# Varying a minibinder against a DUF7716 domain-containing protein

The target is a DUF7716 domain-containing protein: MNFITIRDMLSNIENMPYSFFYLPAEHSSWTLDTQGVFSLEDEDILDDCDSNLPKQAIQEGWIPTLEKAEIEDIISVANNELDNPTLEDLFSSFVFYFENDAFLQYAN

The starting binder is: NKKKQIKKEIFMSYLNKRKPIRKGVKAEAKAKVKARLAKLKAEKGPPTLEQKRAVLRKVLEEMRPVLDELLGKLEKEYEAAIAAVDAAQ

This is the structural model for those sequences.
């Protein structure tokens, strides 16, 4: 499993596994350069399975944030509402969705 | 403004339908994994973690086309509803 930045995750979501993206727990400190990791598979389907995260993520108490499908939906909303959404737009929507379980609505 | 609000309502309805579809496909995937792991356990004893992950990976690969078809149907319905709003005048 490879650590990737939020920037790289948002730029390359189609190549990510269908699982949850894990990040350091303090979301007020996240930036586009914060590193996270997807779990190998959607491991919540395996009721009796131990975590398959890298040792660092477990030791540092990283949390599940959004799954690939939710991140794809965020990008779809941004593309539907904006001409050429920026990575900052996508990042804002990602954080907003994590905090509110709702899509950020873009103002003109 | 009226068209913009109607389209927003249609879009939100579309988003609200995507999540239950994903949950339903996930529930079906979970049932398949459970059944296959039970069969594997009966034939070869308790599965290792790697065997469980291999079963999961295979089921998710099989369920991906099912999910894509369901979401594709929903997307076509959404696109048609938007087109109908644009054609209204």

Every structure and binding effect described here is a computational prediction, not a measurement.

## The charged contacts of both helices

Q: Following K to N at position 26 and R to H at position 53, how does the binder compare with the starting design?

A: It is predicted to bind worse, and the changes are dropped. On binder helix 1, K26 forms salt bridges with target D42 and D44; on helix 2, R53 hydrogen-bonds to target N52. Shorter side chains may not reach these partners, but the variant cannot be placed reliably.

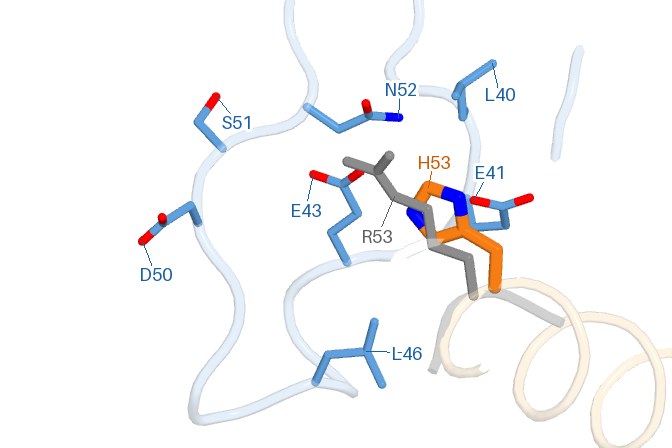
R to H at position 53, overlaid on the earlier pose, with the old side chain gray, the new one orange and target residues including E43 and N52 blue. The close-ups each come from a single predicted structure, whose polar contacts are dashed; some don't hold up in repeat predictions, and the text doesn't count them.

Q: Could R to E at position 18 and L to N at position 56 weaken the interaction?

A: Yes, weaker binding is predicted, so neither stays. Binder R18 pairs with target D73, and binder L56 rests against target E41, I45 and L46. The new pose is uncertain, but glutamate could repel D73, and asparagine may suit the nonpolar patch poorly.

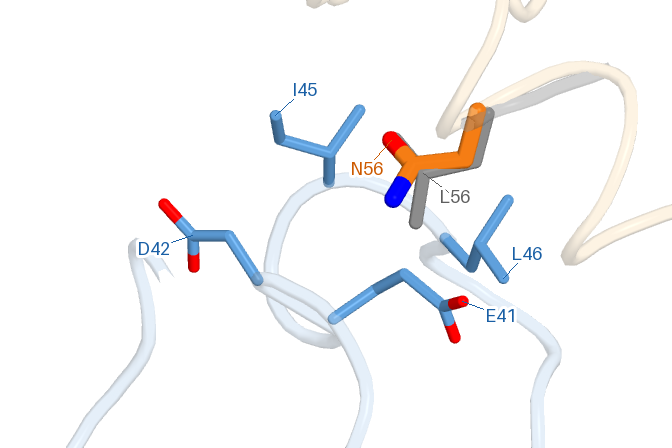
L to N at position 56, overlaid on the earlier pose, near target I45 and L46.

Q: Do R to Q at position 22 and K to Y at position 52 cost us any binding?

A: No, predicted binding holds, though the start remains the best design so far. Salt bridges to target D73 and D48 disappear, while the tyrosine settles against target I45 and L46 in a shifted pose. Gains and losses may cancel.

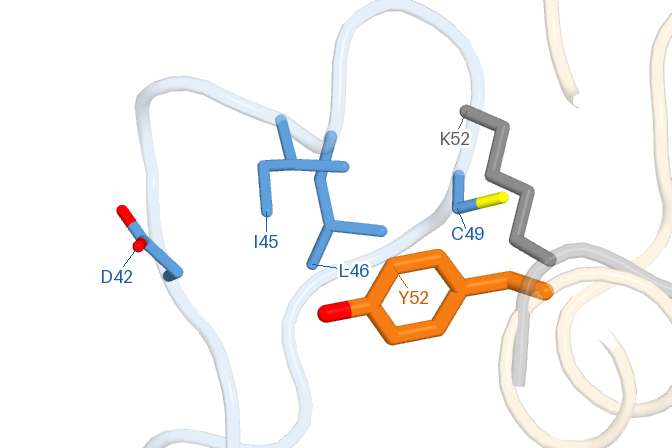
K to Y at position 52 near target I45 and L46, with the old binder overlaid on the new pose.

Q: Do K to Y at position 19 and R to W at position 64 reduce affinity?

A: Yes, predicted affinity falls, and both are discarded. Binder K19 pairs with target D101, and binder R64 lies against target Y18. Removing positive charge near an acidic surface may hurt, though the variant has no dependable pose to confirm it.

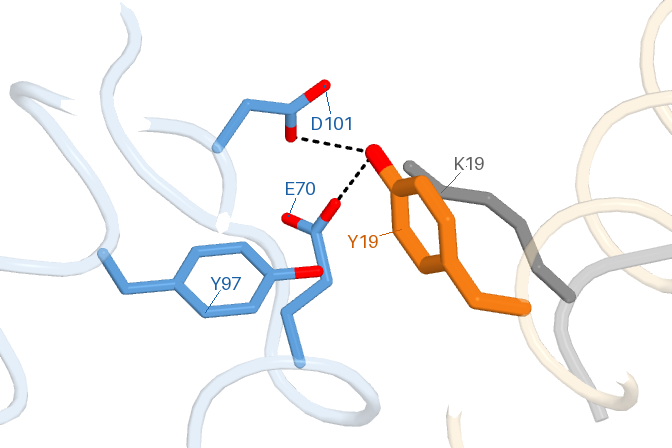
K to Y at position 19, near target E70, Y97 and D101.

## Around target I45, L46 and the acidic patches

Q: Were the binder to carry L to A at position 56, how would it fare?

A: Far better, by prediction, making this the best design so far. Alanine keeps contact with target I45 and L46 and touches D42 in place of E41. Binder R57 gains a salt bridge to target D42 as binder K26 loses its own, and binder K19 pairs with target E70. The smaller side chain probably lets helix 2 sit more snugly.

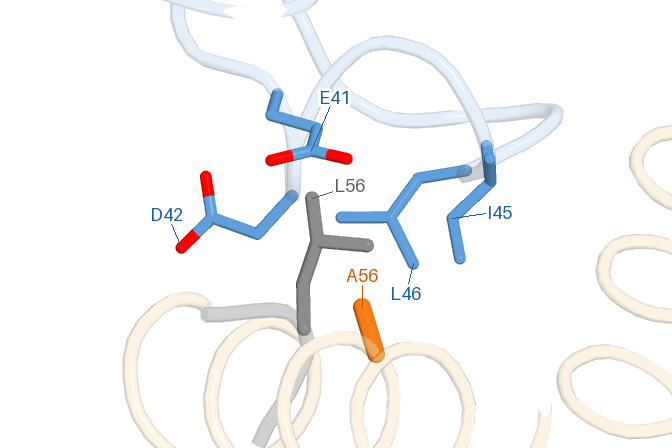
L to A at position 56, near target E41, D42, I45 and L46.

Q: Following K to R at position 23, how does the binder compare with the best design so far?

A: Predicted binding is comparable, so the change is not adopted. Unlike lysine, the arginine forms salt bridges with target E70 and D101. Other pairings go, including binder K19 with target E70, so the step may merely redistribute charge contacts.

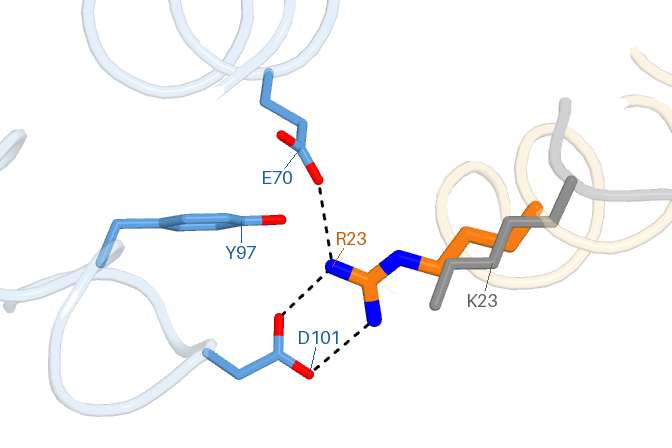
K to R at position 23, near target E70, Y97 and D101.

Q: Could K to R at position 34 weaken the interaction?

A: Unlikely; it is predicted to stay similar, and the design is left as it is. Lysine only grazes target D47, whereas arginine forms a salt bridge with it. Competition from water may make that pairing worth little.

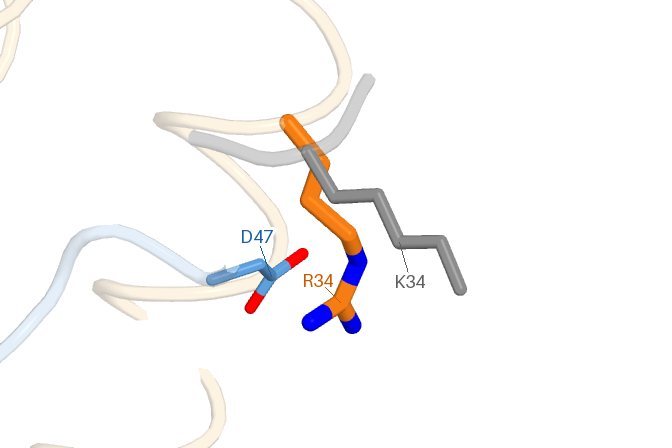
K to R at position 34, near target D47.

Q: Do R to N at position 53 and R to Y at position 64 cost us anything?

A: Yes, predicted binding declines, and neither is kept. Binder R53 now pairs with target D42 and E43, which a short, neutral asparagine cannot match. Position 64 makes scant contact either way, so position 53 is the likelier cause, though this step does not separate them.

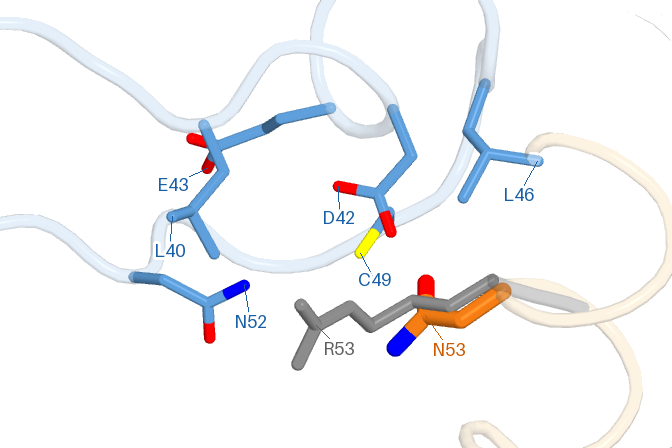
R to N at position 53, near target D42, E43 and L46.

Q: Do K to R at position 30 and L to H at position 49 reduce affinity?

A: No, computed affinity is about the same, and the pair is set aside. The arginine hydrogen-bonds to the backbone of target D44 and the histidine to target E43, while binder K26 leaves target I45. The added bonds bring no evident net benefit.

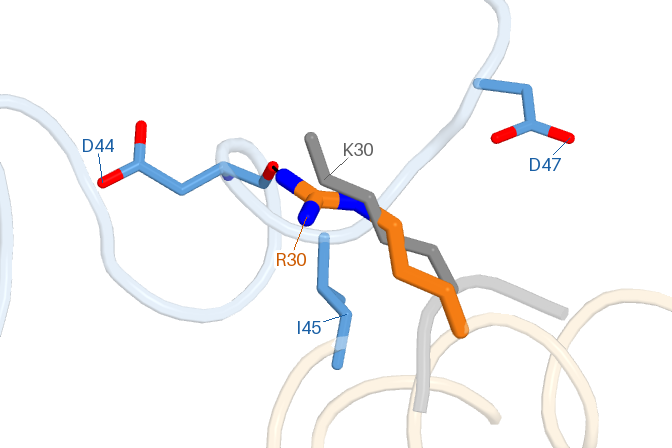
K to R at position 30, near target D44, I45 and D47.

## The nonpolar patches and their charged borders

Q: Were the binder to carry L to M at position 15 and R to F at position 22, how would it fare?

A: It is predicted to bind better and becomes the best design so far. Methionine retains target D73 and F103 and also reaches V77. Phenylalanine stays against target A69 but gives up arginine's salt bridges to E67 and D73, while binder K26 picks up target E67. Better nonpolar packing may explain the gain, but neither change can be credited alone.

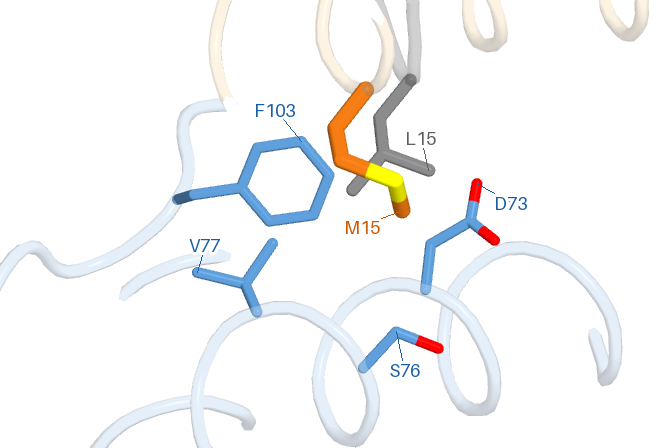
L to M at position 15, near target D73, V77 and F103.

Q: Following M to E at position 12 and A to E at position 56, how does the binder compare?

A: It is predicted to bind far worse, and both are rejected. Binder M12 covers target V77, F103 and Q105, while binder A56 nestles against target D42, I45 and L46. No trustworthy pose emerges, but either site could plausibly resist a negative charge.

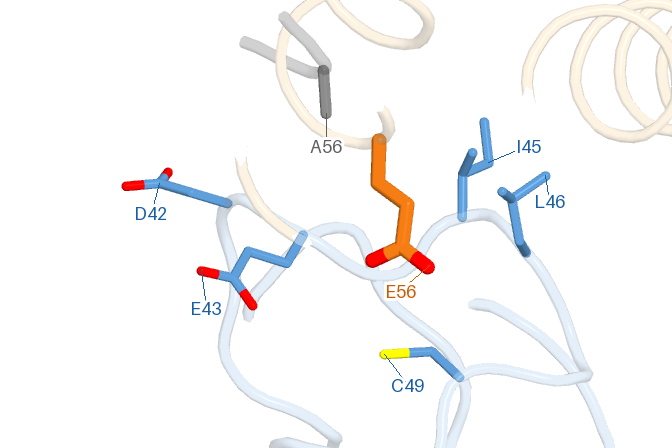
A to E at position 56, near target D42, I45, L46 and C49.

Q: Could A to E at position 56 alone weaken the interaction?

A: Yes, the predicted loss is large, so alanine stays. Glutamate retains only target L46, and binder R53 and R57 lose their salt bridges to target D42. A larger, acidic side chain probably both crowds this spot and repels D42.

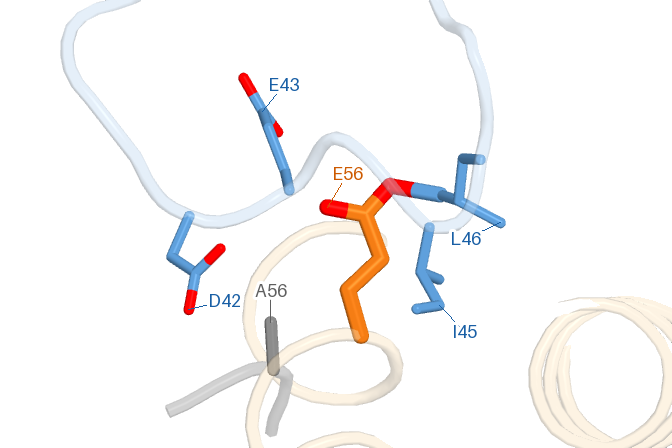
A to E at position 56, near target D42, E43, I45 and L46.

Q: Do M to Q at position 12 and L to I at position 37 cost us any binding?

A: Yes, modelled binding weakens, and neither is retained. Glutamine trades methionine's packing against target V77, F103 and Q105 for a hydrogen bond to E81. Position 37 only brushes target L46 in either form, so the lost packing is the likelier cause.

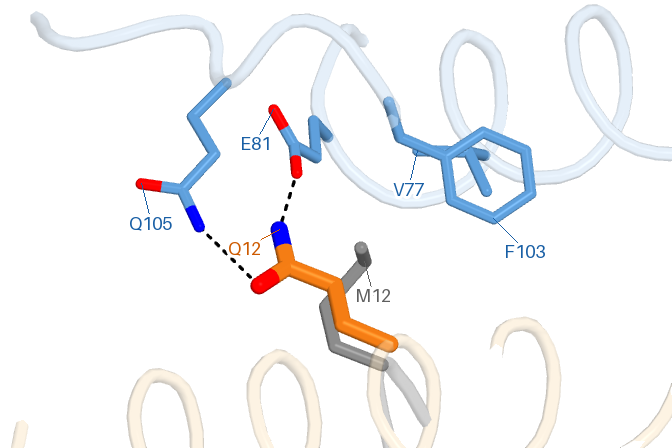
M to Q at position 12, near target V77, E81 and F103.

Q: Do F to Q at position 11 and M to K at position 12 reduce affinity?

A: Yes, predicted affinity drops sharply, and both are discarded. Glutamine still meets target V77 and N80, even hydrogen-bonding to N80, but loses S76. Lysine scarcely reaches target Q105, and binder M15 parts from target V77. Polar side chains seem poor substitutes on this patch.

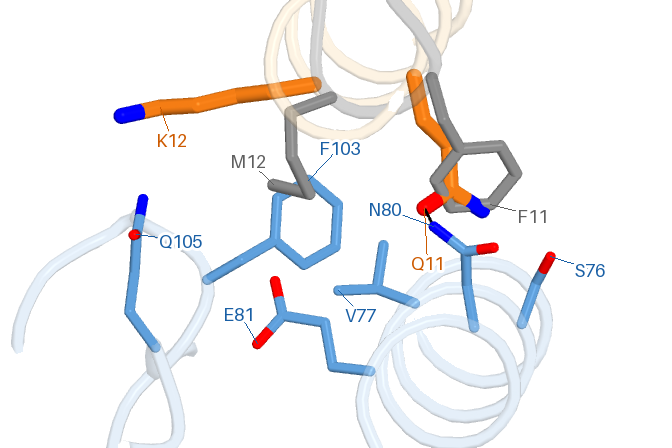
F to Q at position 11 and M to K at position 12, near target V77, N80 and F103.

Q: Were the binder to carry R to N at position 57 and L to Y at position 60, how would it fare?

A: Worse, by prediction, so neither goes forward. Binder positions 57 and 53 both lose their salt bridges to target D42. Leucine contacts target E41, D42 and I45, whereas tyrosine keeps only I45. Lost charge, added bulk or both may be responsible.

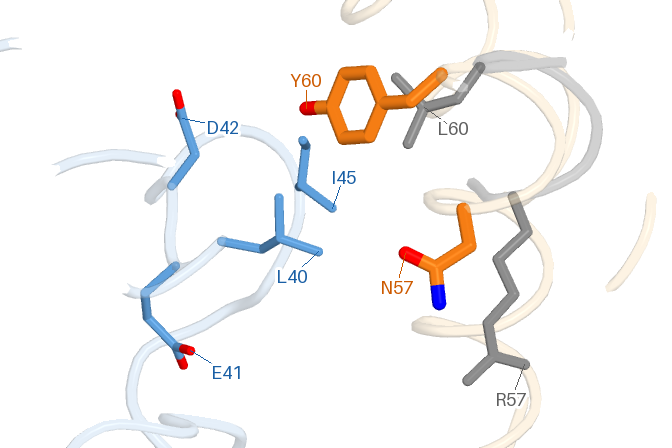
L to Y at position 60 and R to N at position 57, near target E41, D42 and I45.

Q: Following K to R at both positions 23 and 34, how does the binder compare with the best design so far?

A: It is predicted to bind better, and both changes are kept. Where the lysines make little or no contact, binder R23 pairs with target E70 and D101, and binder R34 with target D47. Each change alone forms the same bridges without a gain on the earlier design. The contacts do not settle whether the combination or the new residues at positions 15 and 22 make the difference.

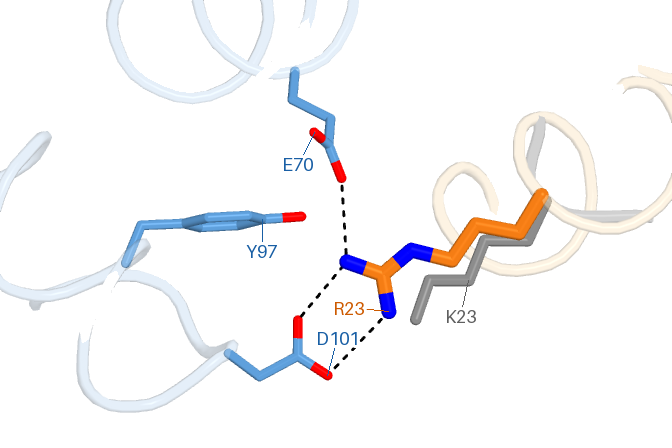
K to R at position 23, near target E70, Y97 and D101.

## The whole interface

The best design overall, predicted to bind far better than the start, is: NKKKQIKKEIFMSYMNKRKPIFRGVKAEAKAKVRARLAKLKAEKGPPTLEQKRAVARKVLEEMRPVLDELLGKLEKEYEAAIAAVDAAQ

It carries M15, F22, R23, R34 and A56 in place of the starting residues.

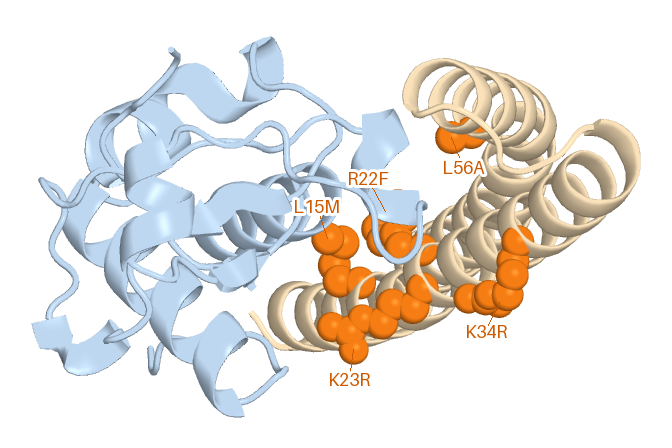
The final complex, with the target pale blue, the binder pale orange and side chains that differ from the start as orange spheres.

The predictions favor nonpolar cover for two target patches. Binder F11, M12 and M15 lie over the surface around target V77 and F103, with binder F22 further along at target A69. Around target I45 and L46, they favor a small alanine at binder position 56, with leucine at position 60.

Around these patches, they favor long, positive side chains: binder R53 and R57 for target D42, binder R18 for target D73, binder K19 and R23 for target D101, binder K26 for target E67, and binder R34 for target D47. An extra salt bridge or hydrogen bond does not by itself promise a predicted gain. The predictions argue against polar or charged residues at binder positions 11 and 12, against removing the arginines that face target D42, and most clearly against leucine or glutamate in place of alanine at binder position 56.